The target, a bacterial dinitrogenase iron-molybdenum cofactor biosynthesis domain-containing protein: MKFAFLILGDFNEKTDRALIHGGSAQIIGVADMEEAVHVAKELCTKGIGCIELCGAFGEKGARRIIEATGNTIPIGYITHLAEQDGVYKAAFSN

The starting binder, an antibody Fv: VH: QVQLVQSGAEVKKPGSSVKVSCKASGYTSPNAVDHWVRQAPGQGLEWMGWIVLVLGLLQYNEKFKGRVTITADKSTSTAYMELSSLRSEDTAVYYCARREFDYVYWGQGTTVTVSS VL: DIQMTQSPSSLSASVGDRVTITCKASQNILAYLAWYQQKPGKAPKSLISSAISLQSGVPSRFSGSGSGTDFTLTISSLQPEDFATYFCQQEHGDSYTFGQGTKVEIK

The predicted pose of the binder on its target:
Amino acid sequence: MKFAFLILGDFNEKTDRALIHGGSAQIIGVADMEEAVHVAKELCTKGIGCIELCGAFGEKGARRIIEATGNTIPIGYITHLAEQDGVYKAAFSN
Amino acid sequence: QVQLVQSGAEVKKPGSSVKVSCKASGYTSPNAVDHWVRQAPGQGLEWMGWIVLVLGLLQYNEKFKGRVTITADKSTSTAYMELSSLRSEDTAVYYCARREFDYVYWGQGTTVTVSS
Amino acid sequence: DIQMTQSPSSLSASVGDRVTITCKASQNILAYLAWYQQKPGKAPKSLISSAISLQSGVPSRFSGSGSGTDFTLTISSLQPEDFATYFCQQEHGDSYTFGQGTKVEIK
Repeated sequence: MKFAFLILGDFNEKTDRALIHGGSAQIIGVADMEEAVHVAKELCTKGIGCIELCGAFGEKGARRIIEATGNTIPIGYITHLAEQDGVYKAAFSN
Repeated sequence: QVQLVQSGAEVKKPGSSVKVSCKASGYTSPNAVDHWVRQAPGQGLEWMGWIVLVLGLLQYNEKFKGRVTITADKSTSTAYMELSSLRSEDTAVYYCARREFDYVYWGQGTTVTVSS
Repeated sequence: DIQMTQSPSSLSASVGDRVTITCKASQNILAYLAWYQQKPGKAPKSLISSAISLQSGVPSRFSGSGSGTDFTLTISSLQPEDFATYFCQQEHGDSYTFGQGTKVEIK
């Protein structure tokens, strides 16, 4: 099974990609949800088996990716434990 | 195991159209992608386009701009490629290839001859 | 379009030889490269995906390597059934272009 991990941030999806272990896993940086949807559809054309999303996507972002892939492959997104809320807030504040 | 069976050979006149079918037998994944590839006599392989069967997503090679139409009938597990405004240089063997995850299956090919 | 250039265009080899075929992309395609084998009058057969991933049922004497722009298909000990034409294909650009092919002939 091949996996892709999407990271939402200041990225260029054409160039900000890394494939490891012969393409069994790849990491792709996307700039926004429109780009994420485009990449998810592209990954389906390459036989991707699962897409994992970084925490910035949230539940709403994950639902958009599920719709974009026709609910035909596993779509997950990262969450964190509640006791980590303060640590996350401190790390991601300006 | 998936087997792809294509429609039979065709002889066409310039300016006409051809529609090649590709029927899958056996179990297929709902996220299957069908590619169309052609090979002119004595030449290499040329990618024409793909369709994602479940999603209906399409991509075409710009070389064929407006002349190629790729469609699929999910209920019969059949993909179609139609090439219009045929020219003599469109004489080739036309292949369908289906990707299901890491596996790629090829049809036997369909010879299309375009001559006056 | 991303152009794919194979080297050599043809080669002659004997059973048991190590055969190496190269494929060069006109721009970075990461590892989005596939290798195919085609015998006369037959449909292509997929050998390798993602530059190095061997397809199911393909003998282990076939291997792929490379990333970026330079890629190699190696046959470690050529067998009689390996005399064929080999194609690379990039799957990174908007069009999934093929190399021109490398014909492997018996010496």

The site spans helical residues around Thr45, Lys46 and Thr69, strand residues including Lys2, Arg17, Leu19 and Gln26, and neighbouring loops. Target residues have no prefix, while H: and L: mark the binder's heavy and light chains, each numbered sequentially. All structures and binding effects here are computed, and no binder was made or tested. Each variant is built on the best design so far, the template, and compared with it.

## Variant 1

Q: H:Val33 touches Thr45. L:Tyr32 hydrogen-bonds to Arg17 and Gln26, and L:Ser50 to Lys2. What do isoleucine, leucine and tyrosine in their respective places do?

A: Predicted affinity falls sharply. No reliable pose emerges, so lost hydrogen bonds are only a possible cause.

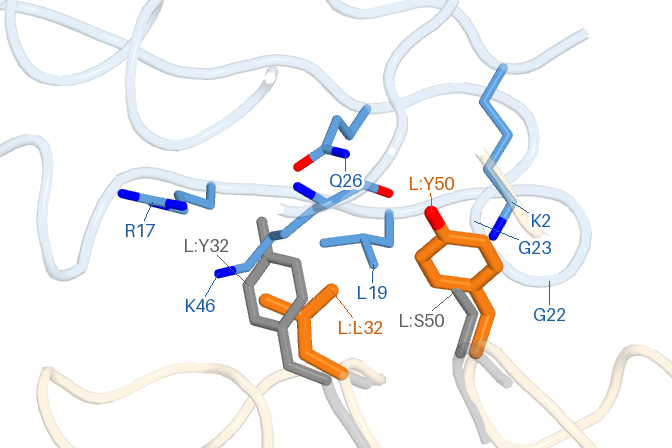
Leucine in place of L:Tyr32 and tyrosine in place of L:Ser50, overlaid on the template's pose near Arg17 and Lys2 (old side chains gray, new orange, target blue). Only one of the repeated predictions is pictured each time, with dashes for its possible hydrogen bonds; the text follows the consensus of the predictions, so the two can differ.

## Variant 2

Q: What follows from serine in place of H:Val33, alanine in place of H:Asp102 and tyrosine in place of L:Ile52? The originals meet Thr45, Lys2 and Gly22, respectively.

A: A predicted loss, with the pose uncertain. Removing the aspartate's salt bridge to Lys2 may contribute.

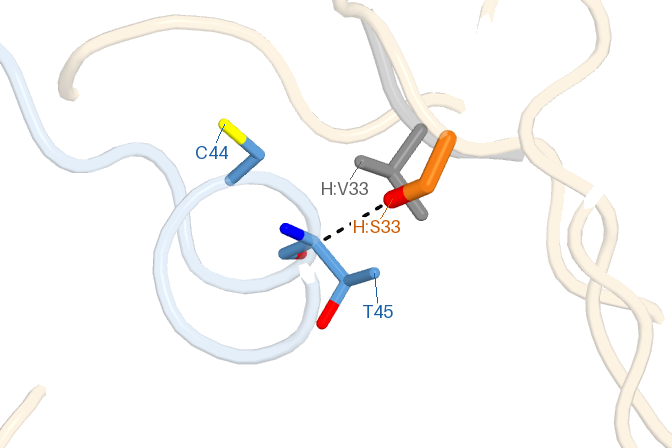
Serine in place of H:Val33, by Cys44 and Thr45.

## Variant 3

Q: H:Leu55 touches Thr69, H:Phe101 lies against Gly49, and L:Ser53 hydrogen-bonds to Gly22's backbone. How do asparagine, isoleucine and glutamine fare in their respective places?

A: The variant is far inferior by the score. It cannot be placed confidently, so contacts offer no explanation.

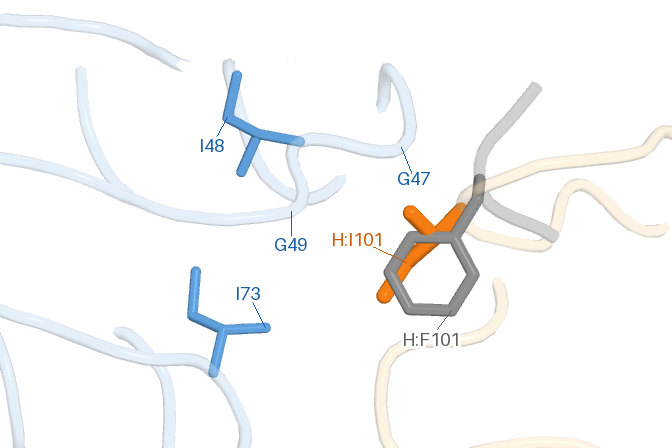
Isoleucine in place of H:Phe101, near Ile48 and Gly49.

## Variant 4

Q: What about isoleucine in place of H:Leu55, glutamine in place of H:Phe101 and glutamate in place of L:Tyr32? Their partners include Thr69, Gly49 and Arg17, respectively.

A: The predicted loss is large, and the pose is unresolved. Losing two aromatic rings may strip away useful packing.

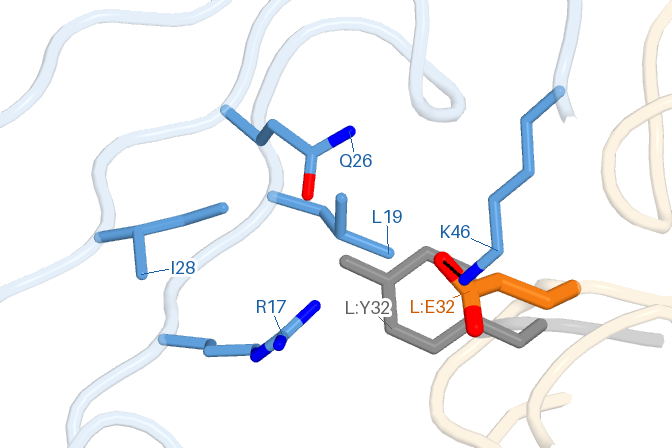
Glutamate in place of L:Tyr32, near Arg17 and Gln26.

## Variant 5

Q: H:Val52 rests on Thr45, H:Leu55 on Thr69 and H:Arg99 on Lys46. What if asparagine, glutamine and glutamate take their respective places?

A: Predicted affinity falls steeply. No trustworthy pose results, though polar amides may be poor replacements for the hydrophobic pair.

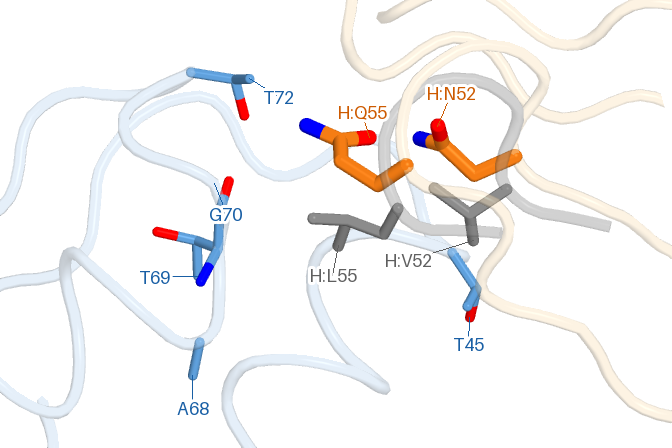
Glutamine in place of H:Leu55 and asparagine in place of H:Val52, overlaid on the template's pose near Thr69 and Thr45.

## Variant 6

Q: What does lysine in place of H:Leu55, which touches Thr69, do alone?

A: It is inferior by the score. The pose is uncertain, but this spot plausibly prefers a branched hydrocarbon to a flexible, charged chain.

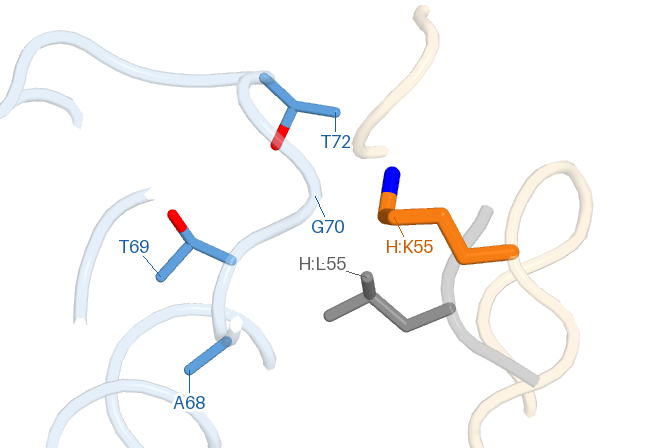
Lysine in place of H:Leu55, overlaid on the template's pose near Thr69.

## Variant 7

Q: H:Val52, in CDR-H2, touches Thr45. What happens with leucine in its place?

A: Predicted affinity rises, and this becomes the template. Leucine reaches Cys44 as well as Thr45, so its extra carbon probably fills space against the helix. Elsewhere, H:Phe101 gains contact with Ile48, while L:Tyr96 loses its hydrogen bond to Lys46.

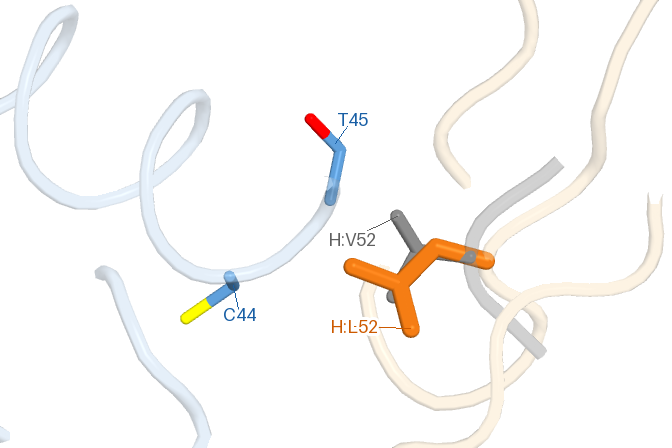
Leucine in place of H:Val52, by Cys44 and Thr45.

## Variant 8

Q: L:His92, in CDR-L3, only grazes Lys14 and Lys46. How does aspartate do in its place?

A: Predicted affinity is about level, and the template stays. Aspartate forms a salt bridge and a backbone hydrogen bond with Lys46. These may be offset as L:Tyr32 loses contact with Leu19 and H:Arg99 nears the similarly charged Lys2.

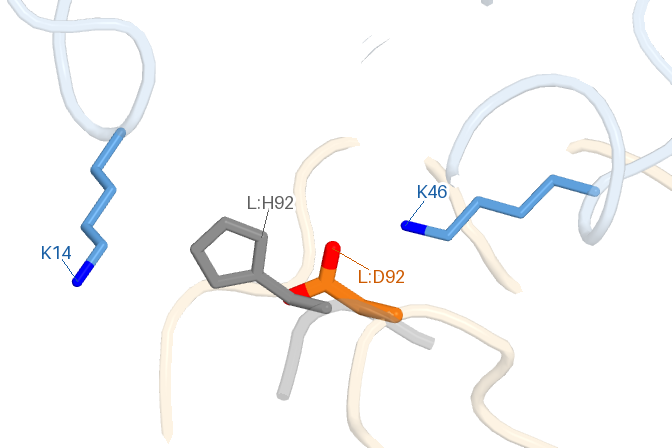
Aspartate in place of L:His92, near Lys14 and Lys46.

## Variant 9

Q: H:Leu55 now touches Cys44 and Thr69, L:Tyr32 bonds to Arg17 and Gln26, and L:Ser50 bonds to Lys2. What comes of threonine, leucine and asparagine in their respective places?

A: A large predicted loss, without a dependable pose. Reduced packing and missing tyrosine hydrogen bonds could both matter.

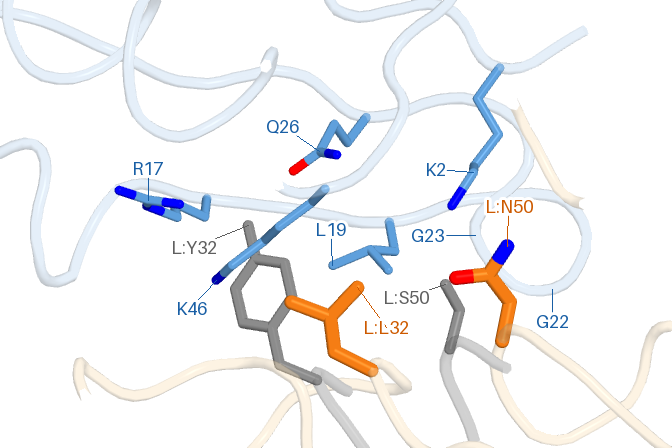
Leucine in place of L:Tyr32 and asparagine in place of L:Ser50, near Arg17 and Lys2.

## Variant 10

Q: Consider tyrosine in place of H:Phe101, isoleucine in place of L:Leu30 and tyrosine in place of L:His92. The phenylalanine touches Ile48 and Gly49, the leucine touches Arg17, and the histidine skims Lys14 and Lys46. What results?

A: A predicted gain, and all three substitutions enter the template. H:Tyr101 keeps Gly49 but not Ile48, and L:Ile30 keeps Arg17. L:Tyr92 lies against Lys14 with backbone hydrogen bonding, and L:Tyr96 regains its bond to Lys46. Engaging Lys14 is a plausible reason, though no substitution is isolated.

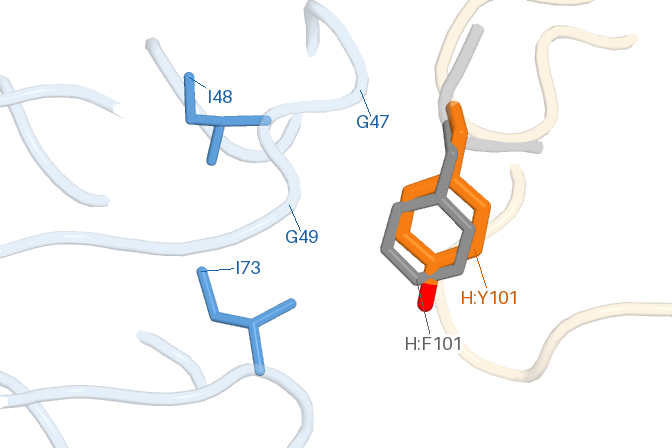
Tyrosine in place of H:Phe101, near Ile48 and Gly49.

## Variant 11

Q: L:Tyr32, in CDR-L1, hydrogen-bonds to Arg17 and Gln26 and nestles against Arg17, Leu19 and Lys46. What does leucine in its place do alone?

A: Predicted affinity falls sharply. Leucine holds no steady contact, and although H:Pro30 and H:Asn31 reach Thr72, L:Ile30 leaves Arg17 and H:Leu57 leaves Lys41. Tyrosine's ring and hydroxyl seem to anchor the wider interface.

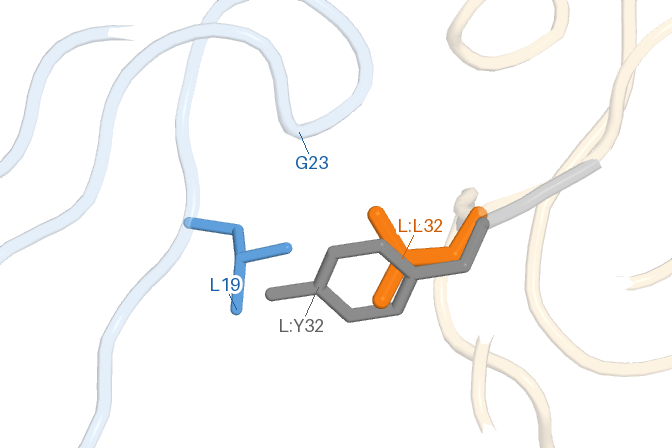
Leucine in place of L:Tyr32, near Leu19 and Gly23, with the template overlaid on the new pose.

## Variant 12

Q: L:Ile52, in CDR-L2, sits against Gly22. How does phenylalanine fare in its place?

A: It is inferior by the score. The ring still meets only Gly22, while L:Tyr92 loses its packing against Lys14 and H:Arg99 nears Lys2. The added bulk may shift the binder without finding new partners.

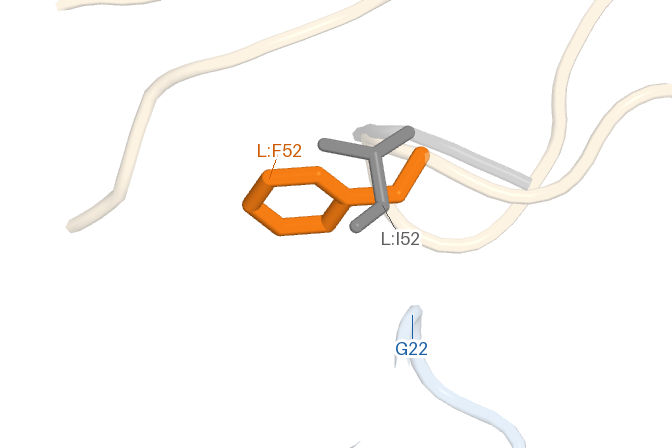
Phenylalanine in place of L:Ile52, beside Gly22.

## Variant 13

Q: H:Leu55 touches Cys44 and Thr69, framework residue L:Ser49 brushes Lys2 and Gly22, and L:Ile52 meets Gly22. What do phenylalanine, alanine and threonine in their respective places bring?

A: A large predicted loss. H:Phe55 touches Thr69, Gly70 and Thr72 but not Cys44, and the new light-chain residues make little or no contact. H:Leu52 loses Cys44 and Thr45, suggesting that the ring may pull CDR-H2 off that helix.

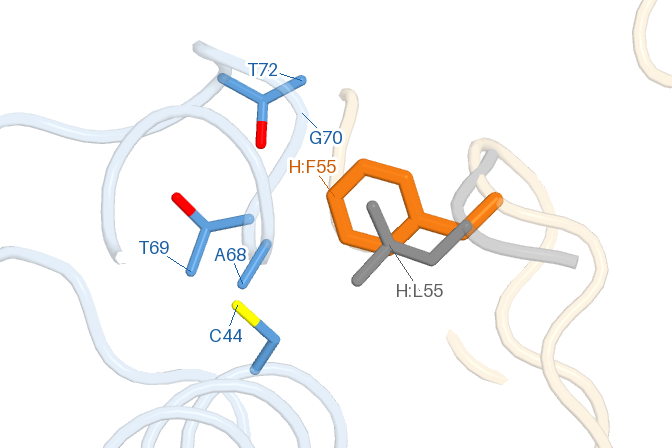
Phenylalanine in place of H:Leu55, near Cys44, Thr69 and Thr72.

## Variant 14

Q: What about phenylalanine in place of L:Tyr32, glutamine in place of L:Ser50 and tyrosine in place of L:Ser53? L:Tyr32 bonds to Arg17 and Gln26, while both serines now only skim the surface around Gly22.

A: This variant is far inferior by the score. L:Phe32 touches Arg17 and Lys46 without the hydrogen bonds, L:Gln50 makes only glancing contact, and L:Tyr53 meets Lys2, Gly23 and Ser24. The missing hydroxyl is a likely contributor, though it is not isolated.

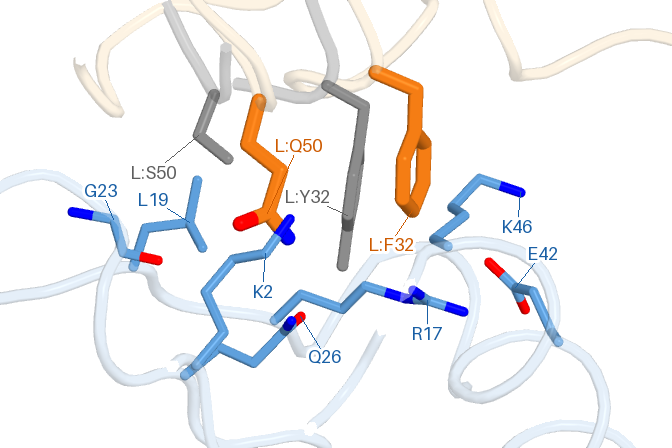
Phenylalanine in place of L:Tyr32 and glutamine in place of L:Ser50, near Arg17, Gln26 and Lys2.

## Variant 15

Q: H:Leu53, H:Tyr103 and L:Ser95 lie in CDRs but have no steady target contact. What happens with proline, serine and threonine in their respective places?

A: The variant is superior by the score and becomes the template. None of the new residues holds a contact either, but L:Gly93 gains a backbone hydrogen bond to Lys46 as L:Tyr32 loses its packing there. Altered loop shape may be responsible, but the contacts do not settle it.

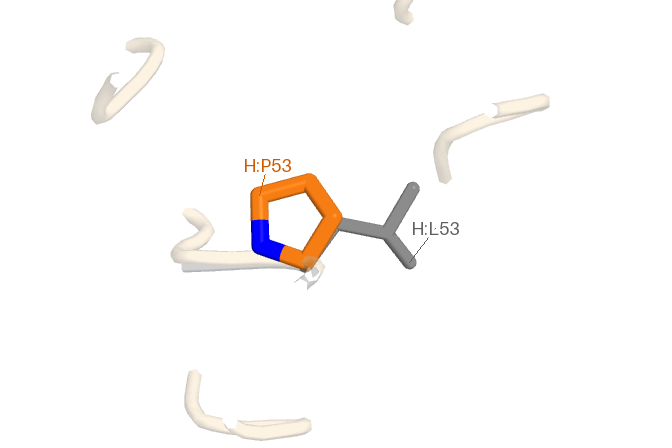
Proline in place of H:Leu53, with no target residue close enough to draw.

## Variant 16

Q: L:Glu91 hydrogen-bonds to Lys46 through its backbone. What does aspartate in its place do?

A: Predicted affinity hardly moves, so the template is kept. The backbone bond survives, probably because it depends little on side-chain length, although L:Tyr96 loses its bond to Lys46.

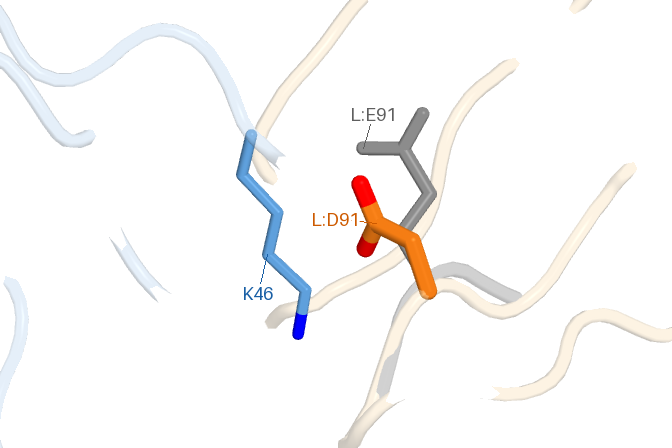
Aspartate in place of L:Glu91, beside Lys46.

## Variant 17

Q: L:Tyr32 still bonds to Arg17 and Gln26 and rests against Arg17 and Leu19. How does glutamate in its place fare alone?

A: Predicted affinity falls. Glutamate finds no steady partner, and the hydrogen bonds from L:Tyr92 to Lys14's backbone and from L:Tyr96 to Lys46 disappear. A negative charge apparently cannot replace the ring and hydroxyl, even near an arginine.

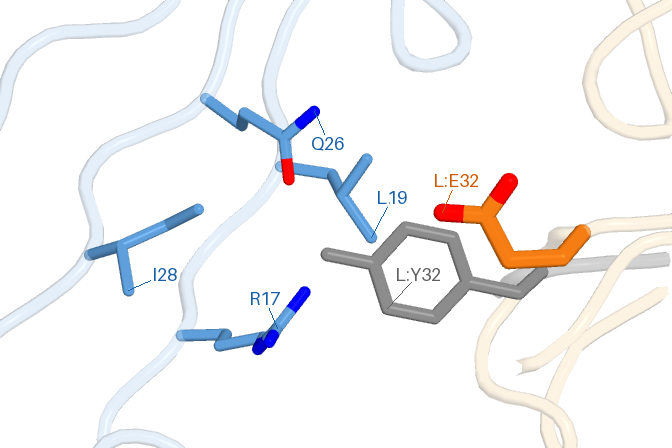
Glutamate in place of L:Tyr32, near Arg17, Leu19 and Gln26.

## Variant 18

Q: L:Ile30 touches Arg17, L:Ala31 grazes Leu19, and L:Tyr32 engages both along with Gln26. What follows from asparagine, glycine and glutamate in their respective places?

A: A predicted loss. L:Asn30 and L:Gly31 make only faint contact, while L:Glu32 forms a salt bridge with Lys46 but sits near Glu42. That repulsion and the lost packing probably outweigh the bridge.

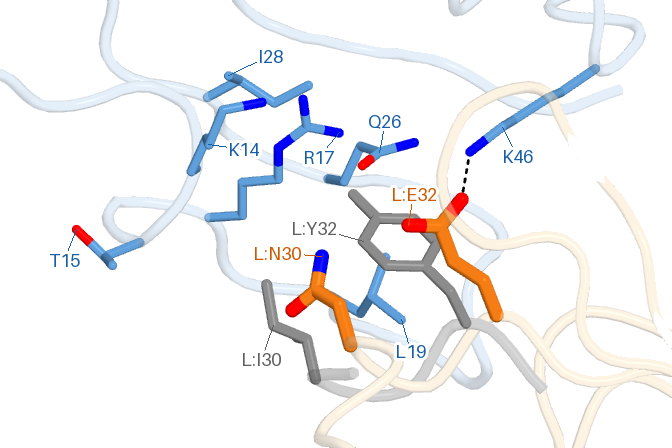
Glutamate in place of L:Tyr32 and asparagine in place of L:Ile30, near Arg17, Leu19 and Lys46.

## What the target wants

The best design overall is variant 15: VH: QVQLVQSGAEVKKPGSSVKVSCKASGYTSPNAVDHWVRQAPGQGLEWMGWILPVLGLLQYNEKFKGRVTITADKSTSTAYMELSSLRSEDTAVYYCARREYDSVYWGQGTTVTVSS VL: DIQMTQSPSSLSASVGDRVTITCKASQNIIAYLAWYQQKPGKAPKSLISSAISLQSGVPSRFSGSGSGTDFTLTISSLQPEDFATYFCQQEYGDTYTFGQGTKVEIK

It carries H:Leu52, H:Pro53, H:Tyr101, H:Ser103, L:Ile30, L:Tyr92 and L:Thr95. It is far superior to the start by the score, and its interface is predicted with confidence.

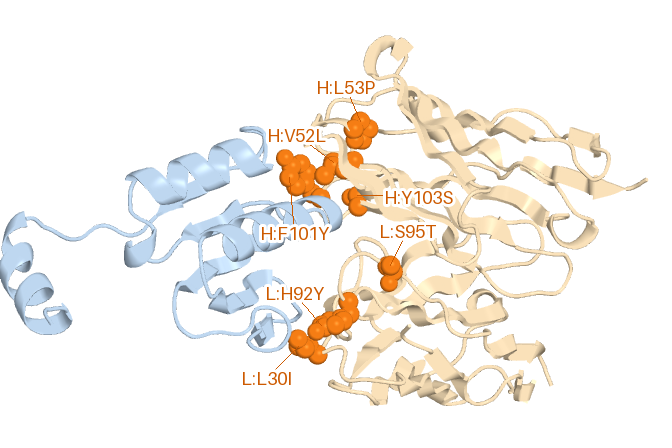
The final complex, with the target pale blue, the binder pale orange and side chains that differ from the start as orange spheres.

On the heavy chain, the predictions favor leucine at H:52 and H:55, covering Cys44, Thr45 and Thr69. H:Val33, H:Trp50 and H:Leu57 extend that hydrophobic surface. An aromatic ring at H:101 lies against Ile48 and Gly49, while H:Arg99 meets Lys46 and H:Asp102 meets Lys2, though none of these three is varied alone.

On the light chain, they favor tyrosine at L:32, which combines packing with hydrogen bonds to Arg17 and Gln26. The best design also has isoleucines against Arg17 and Gly22, L:Tyr92 bonded to Lys14's backbone, and CDR-L3 hydrogen bonds around Lys46.

The predictions argue against replacing L:Tyr32 or H:Leu55, since every variant that does so is inferior, and against an aromatic ring at L:52. A new salt bridge to Lys46 brings no predicted gain in either variant that forms one, so close packing and well-placed hydrogen bonds look more promising than added charge.